A single phenylalanine, flanked by leucines on a helical face, marks the binding site on this target, a RelE/ParE family toxin from a type II toxin-antitoxin system of Betaproteobacteria. All structures and binding effects described here are computed, with nothing measured.

Target: MPGKASPAPPSANRPAASSPSMPRTRKPLELSPRAAREYHAELEYIAADDPHAAGLVFSRVERTLDLIERNPEIGTPGRLPGTREWPVARTSLTVIYRLRPTKIQVARILHQRRKFP

Starting minibinder: MKDFKKEFEKLKEEMMAIPDIDEEAIKKFQIEAFKLMKRMFKEFIKEIEELDSEDDSEKGAKLQKEFFRAYGAFFGFMDELIEKYKKKQKKQ

The predicted pose of the binder on its target:
């Protein structure tokens, strides 16, 4: 039996307040130029050796971005002020984004890093 | 960026015309598709760097969707080719 890949990130912070349950127009999700460069570089690096693995990473990032676009409040508070973070399941990547008045802006797409000063 | 879809479809048609797909053909497709994706990416970055206000959010979102669609088409087709090649290898 294969071991499961790392589980989905914990659902730490659920909104407590009741909010309108109406479907709403989703804000568009956009990559900043920096996030786009980081993401493209990662895909290009992987694809040089393993195009199939790059495709898997692409699919997982795409699913994560779609999830964030549909549920912008799921991200945990990020290290950067005003940002939220959500890991890309089964990859080493984390999406760092912020909620803007008219859009969700992906500020960075970074490898998970060892966090120790 | 606007030309990427036509050029990628042309590459796909060339690959589909190969009657006996092999590893070398897959690698050639990969190389050519990545050249095209690099060109598309440079245009994408140039265009989004020209957008720096909330008023441009719709245009930025549309550009990004086209960019992701192109990447999805590339990786999806590459995966289909690899699977087709693997199935051919197992039947031989």
């Amino acid at each position: 039996m294969p071991g499961k890949a790392s589980p989905a990130p914990p659902s730490a912070n659920r909104p407590a307040a009741s909010s309108p349950s109406m479907p709403r127009t989703r804000k568009p999700l956009e990559l900043s130029p920096r996030a786009a460069r980081e993401y493209h570089a990662e895909l290009e690096y992987i694809a040089a050796d393993d195009p199939h693995a790059a495709g898997l990473v692409f699919s997982r990032v795409e699913r994560t971005l779609d999830l964030i676009e549909r549920n912008p409040e799921i991200g945990t508070p990020g290290r950067l002020p005003g940002t939220r973070e959500w890991p890309v399941a089964r990859t080493s990547l984390t999406v760092i984004y912020r909620l803007r008045p008219t859009k969700i802006q992906v500020a960075r797409i970074l490898h998970q890093r060892r966090k120790f000063p | 960026m606007k030309d990427f879809k036509k050029e990628f479809e042309k590459l796909k048609e060339e690959m589909m015309a190969i009657p006996d797909i092999d590893e070398e053909a897959i690698k050639k497709f990969q190389i050519e598709a990545f050249k095209l994706m690099k060109r598309m990416f440079k245009e994408f970055i140039k265009e989004i760097e020209e957008l720096d206000s909330e008023d441009d959010s719709e245009k930025g979102a549309k550009l990004q969707k086209e960019f992701f669609r192109a990447y999805g088409a590339f990786f999806g087709f590459m995966d289909e080719l690899i699977e087709k090649y693997k199935k051919k290898q197992k039947k031989q």

That phenylalanine is target F58. The 92-residue binder lays helix 3 across it and helix 2 along the target helix running from P33 to A48. Each step makes substitutions in the template, meaning the best design so far.

## Step 1: M37R, F41V, F75A

Together, M37R, F41V and F75A give a predicted regression from the template. Binder F41 on helix 2 rests on target A36, R37 and H40, F75 on helix 3 covers L43, A54, G55 and F58, and M37 only grazes H40. The variant has no reliable pose. Shrinking two aromatic rings probably costs packing, but the individual effects cannot be separated.

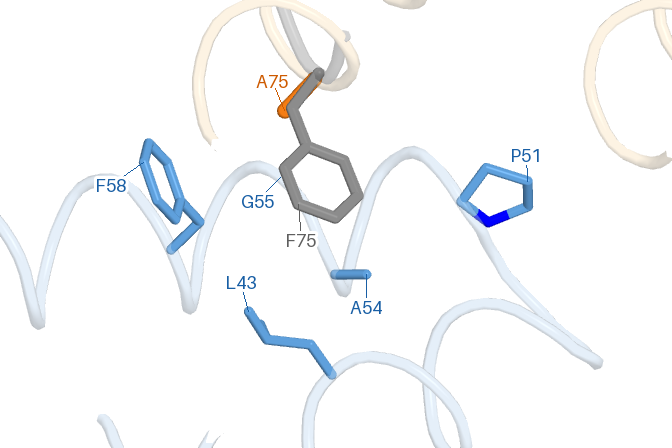
F75A, overlaid on the earlier pose near target L43, A54, G55 and F58, with the old side chain gray, the new one orange and target residues blue. Here and below, any dashes link polar atoms that lie close in one sampled model; a bond that most other predictions lack is treated as absent in the text.

## Step 2: I48H

The predicted effect of I48H on binding is a reduction. Binder I48 on helix 2 lies against target P33, and with histidine the complex cannot be placed with confidence. A polar ring may be a poor partner for the nonpolar proline.

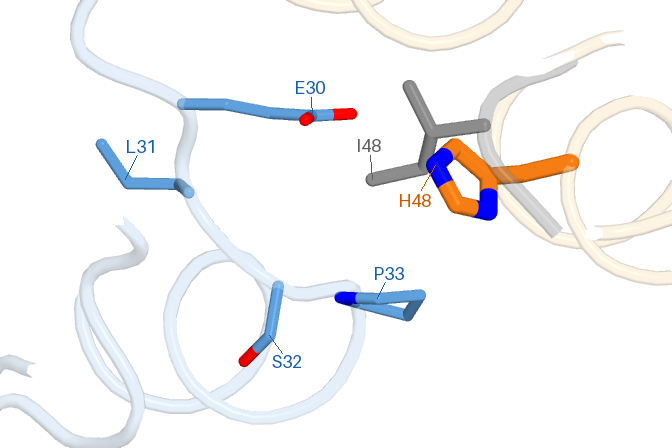
I48H beside target E30, L31, S32 and P33.

## Step 3: G72M

With G72M in the binder, predicted binding holds about steady. The helix 3 glycine hardly reaches target F58, whereas methionine packs against it. The extra contact brings no clear benefit, so G72 stays.

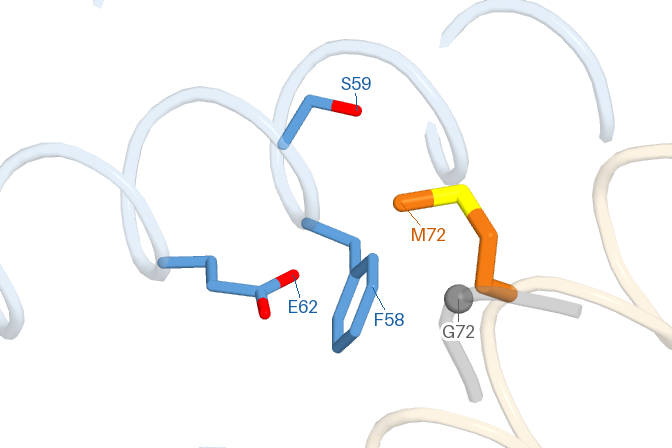
G72M near target F58, S59 and E62.

## Step 4: E54S

After E54S, the modelled complex stays about as strong as before. Neither glutamate nor serine at this binder loop position keeps a lasting target contact, which fits the neutral result. The template keeps E54.

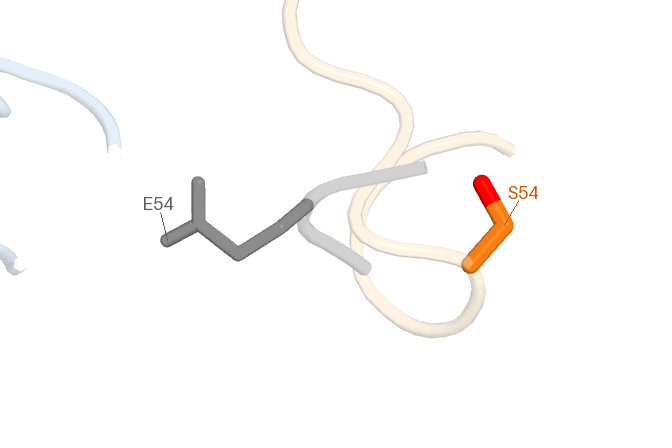
E54S, with the old binder overlaid on the new pose and no target residue close enough to draw.

## Step 5: F44Y

Computed for F44Y: much tighter binding to the target. Both rings only brush target A36 from binder helix 2, so the contacts do not explain the gain. Tyrosine keeps the aromatic bulk and adds a hydroxyl, which may suit a partly exposed position. F44Y joins the template.

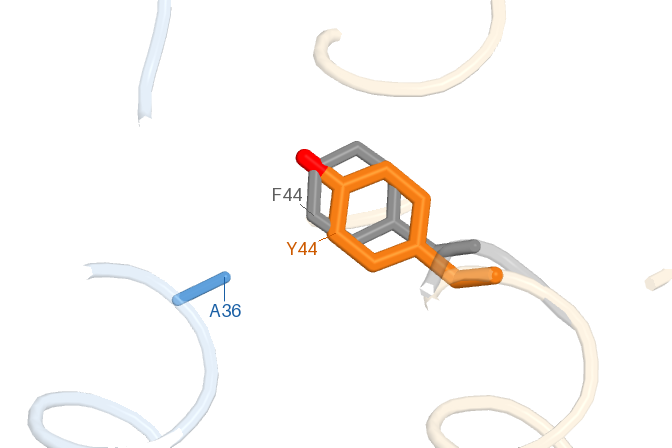
F44Y next to target A36.

## Step 6: F75L

F75L is a predicted regression from the template. Leucine still meets target G55 and F58 but no longer reaches L43 or A54. Contacts also shift along binder helix 2, where Q30 loses a hydrogen bond to the backbone of target A47. The patch seems to need the breadth of a ring, as its small residues leave room to fill.

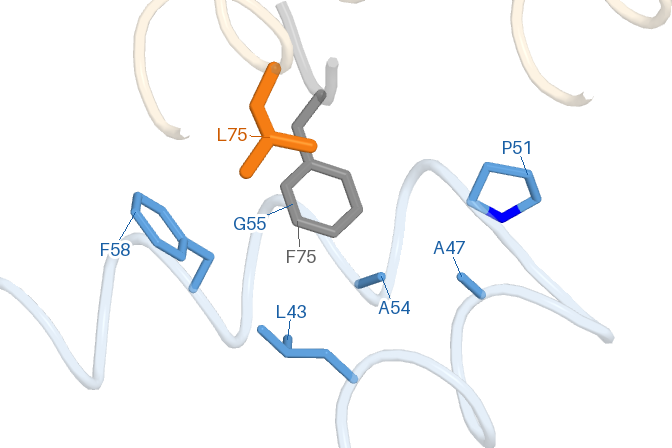
F75L among target L43, A54, G55 and F58.

## Step 7: E49I

The effect of E49I on predicted binding is a large reduction. Binder E49 on helix 2 touches target P33 and forms a salt bridge with R37, while the isoleucine variant yields no dependable pose. A greasy side chain next to the arginine is plausibly a poor exchange for a carboxylate.

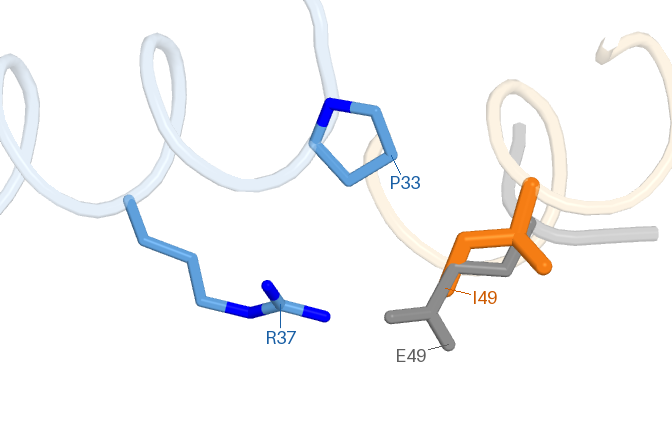
E49I facing target P33 and R37.

## Step 8: D79N

With D79N, predicted binding worsens sharply. Aspartate and asparagine on binder helix 3 both hydrogen-bond to target H52, though the variant loses the bond from binder Q30 to target A47. The negative charge may matter beside the histidine, but the contacts hardly account for so large a drop.

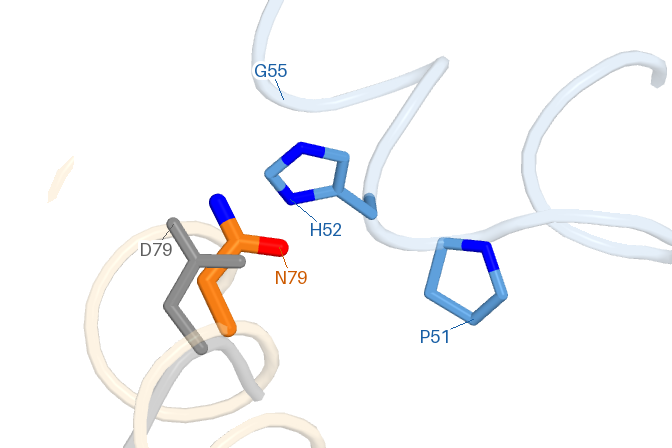
D79N near target P51, H52 and G55.

## Step 9: Q30A

Owing to Q30A, the modelled complex weakens. Glutamine reaches from binder helix 2 to hydrogen-bond with the backbone of target A47. Alanine is too short, has no polar group and makes no stable contact, which probably loosens this end of the interface.

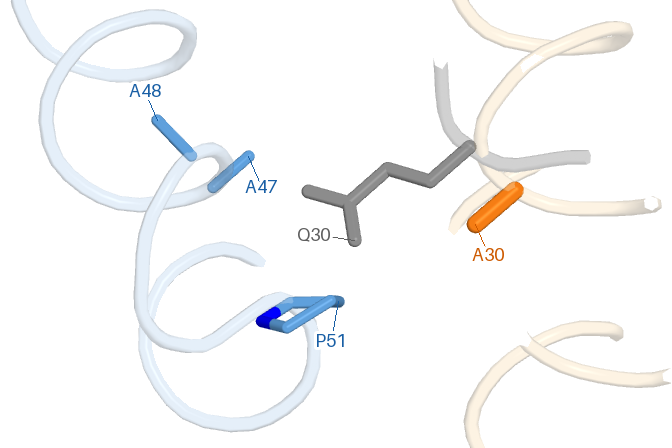
Q30A opposite target A47, A48 and P51.

## Step 10: M78Q

Computed for M78Q: weaker binding to the target. Methionine on binder helix 3 packs against target P51, and glutamine keeps that contact while adding a hydrogen bond to the proline's backbone. However, binder Q30 loses its bond to A47 and F75 loses touch with L43. The new bond apparently does not pay for disturbing its neighbors.

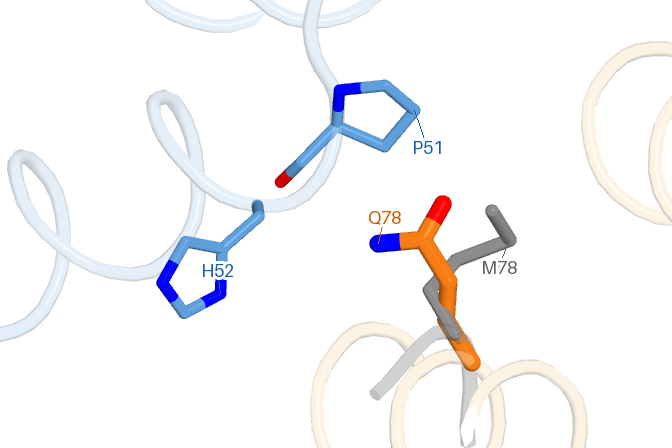
M78Q beside target P51 and H52.

## Step 11: F75K

F75K marks a large predicted regression from the template. The ring covering target L43, A54, G55 and F58 gives way to a flexible, charged chain, and no trustworthy pose emerges. Burying a charge on this nonpolar patch is likely costly, which would explain why lysine fares worse than leucine.

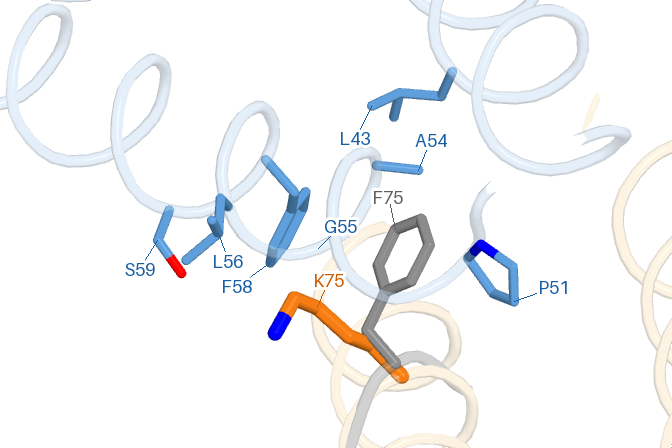
F75K, overlaid on the earlier pose near target L43, A54, G55 and F58.

## Step 12: F41L

The predicted effect of F41L on binding is a large improvement. Leucine meets the same target residues as phenylalanine, A36, R37 and H40, but the surroundings change. Binder F34 gains packing on H40 and L43, and Y44 now hydrogen-bonds to the backbone of target L31. The smaller side chain may let helix 2 seat better.

The gain comes despite losing the salt bridge from binder E49 to target R37 and the bonds from binder Q64 to the L29 and L31 backbone, so these appear dispensable. F41L enters the template.

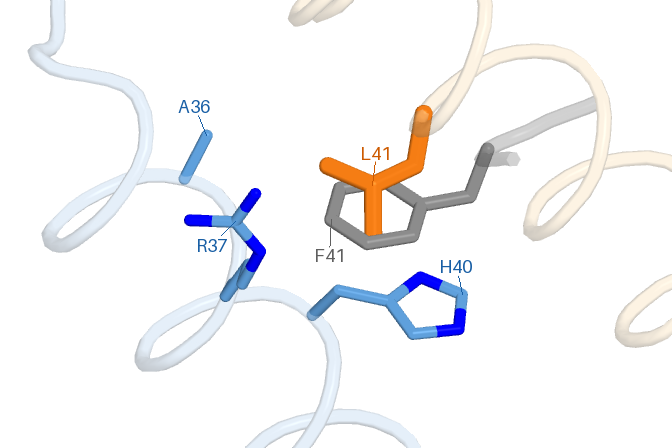
F41L against target A36, R37 and H40.

## Step 13: I45L, I48V, D79N

With I45L, I48V and D79N combined, predicted binding is much worse. On binder helix 2, L45 still packs on target P33 and R37, and V48 on P33. N79 gives up the aspartate's hydrogen bond and only skims H52. D79N is a likely contributor given step 8, but the other two are not tested alone.

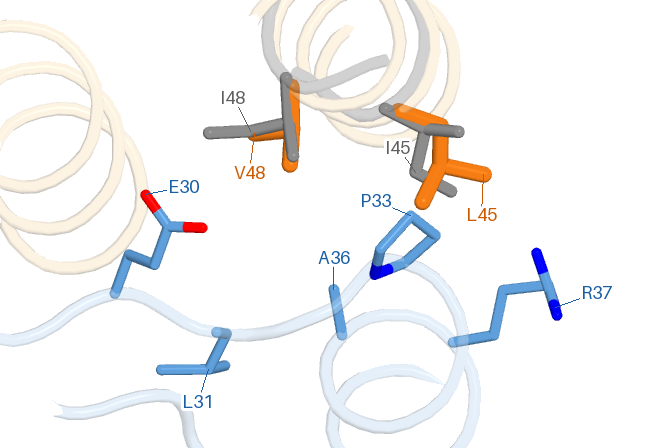
I45L and I48V near target L31, P33, A36 and R37.

## Step 14: F34I, Y44D, I82A

Owing to F34I, Y44D and I82A together, the modelled complex weakens greatly. Binder F34 spans target H40, L43, E44 and A47, while isoleucine reaches only E44. D44 loses the tyrosine's backbone bond and its packing on L31 and A36, and A82 on helix 3 falls short of P51. Salt bridges gained elsewhere do not appear to compensate, and no single substitution can be blamed.

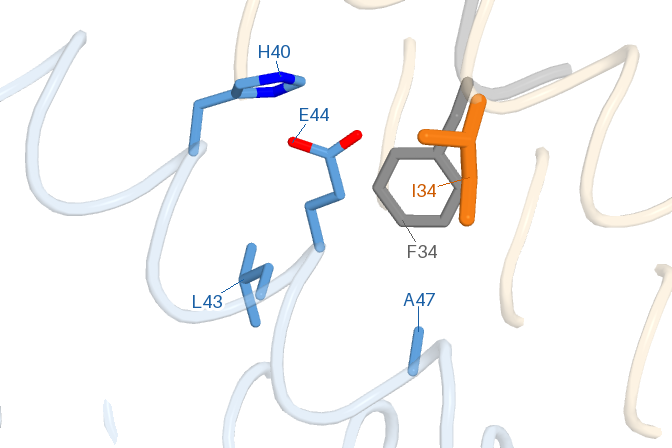
F34I alongside target H40, L43, E44 and A47.

## Step 15: S53D

Computed for S53D: essentially unaltered binding to the target. Aspartate in the binder loop keeps the backbone hydrogen bond to target K103 and adds salt bridges with R100 and K103. Exposed charge pairs often gain little over contact with water, which may apply here. S53 stays.

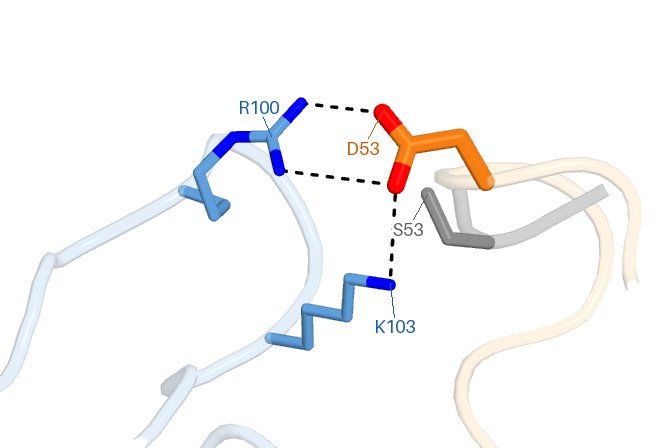
S53D near target R100 and K103.

## Step 16: K65I

K65I brings little predicted change from the template. Lysine on binder helix 3 forms a salt bridge with target E69, and isoleucine has no persistent contact. This peripheral pair seems to contribute little, and the template keeps K65.

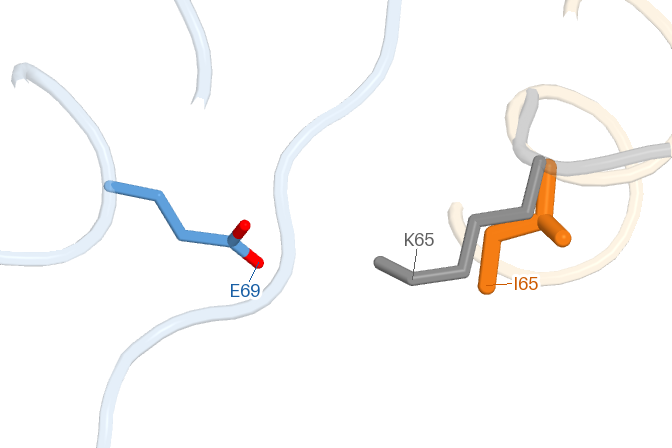
K65I opposite target E69.

## Step 17: E54D, Q64T, F68L

The joint effect of E54D, Q64T and F68L on predicted binding is an improvement. In the binder loop, E54 by now engages target R100, P101 and T102, whereas the shorter D54 holds only T102. On helix 3, T64 keeps the packing on target E30 and L31 and adds a hydrogen bond to the L31 backbone. L68 retains L31, Y39 and E62 but releases F58 and L65.

Binder I48 also gains contact with target E30, and F67 with L31. Shorter side chains may allow a closer fit to this strand, though none earns the credit alone. All three are carried forward.

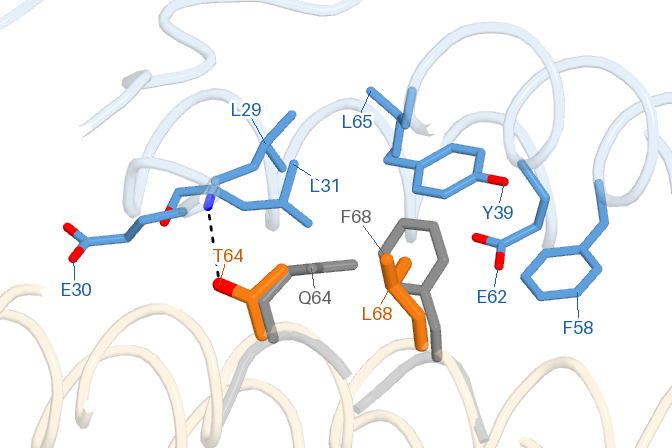
F68L and Q64T near target E30, L31, Y39, F58 and E62.

## What the target wants

The best design carries F41L, F44Y, E54D, Q64T and F68L. It has a confidently modelled interface and is predicted to bind far better than the starting design.

Best design: MKDFKKEFEKLKEEMMAIPDIDEEAIKKFQIEAFKLMKRMLKEYIKEIEELDSDDDSEKGAKLTKEFLRAYGAFFGFMDELIEKYKKKQKKQ

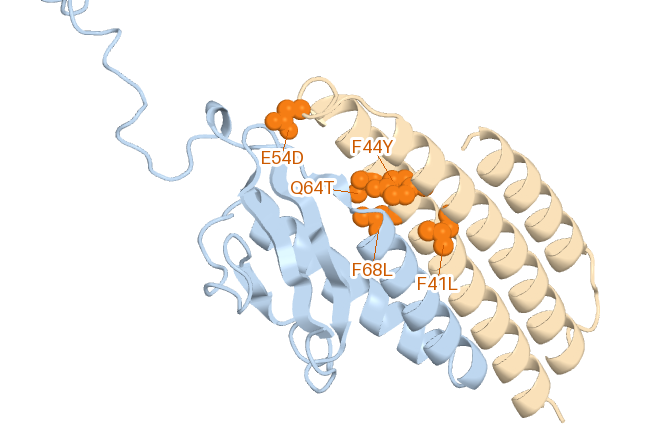
The final complex, with the target pale blue, the binder pale orange and side chains that differ from the start as orange spheres.

The predictions favor a largely nonpolar interface with carefully sized side chains. Binder position 75 wants a broad ring over target L43, A54, G55 and F58, while position 41 prefers leucine to phenylalanine against A36, R37 and H40. Tyrosine is favored at 44, where it can reach the target L31 backbone. Binder F34, I45, I48, Y71 and M78 supply further packing, and D54, T64 and L68 are supported as a set.

Around that core, the predictions favor binder glutamine at 30 for the target A47 backbone, aspartate at 79 beside H52, and glutamate over isoleucine at 49. They disfavor a smaller or charged residue at 75, histidine at 48 and glutamine at 78. Adding or removing salt bridges at binder positions 53 and 65, or adding bulk at 72, makes little predicted difference.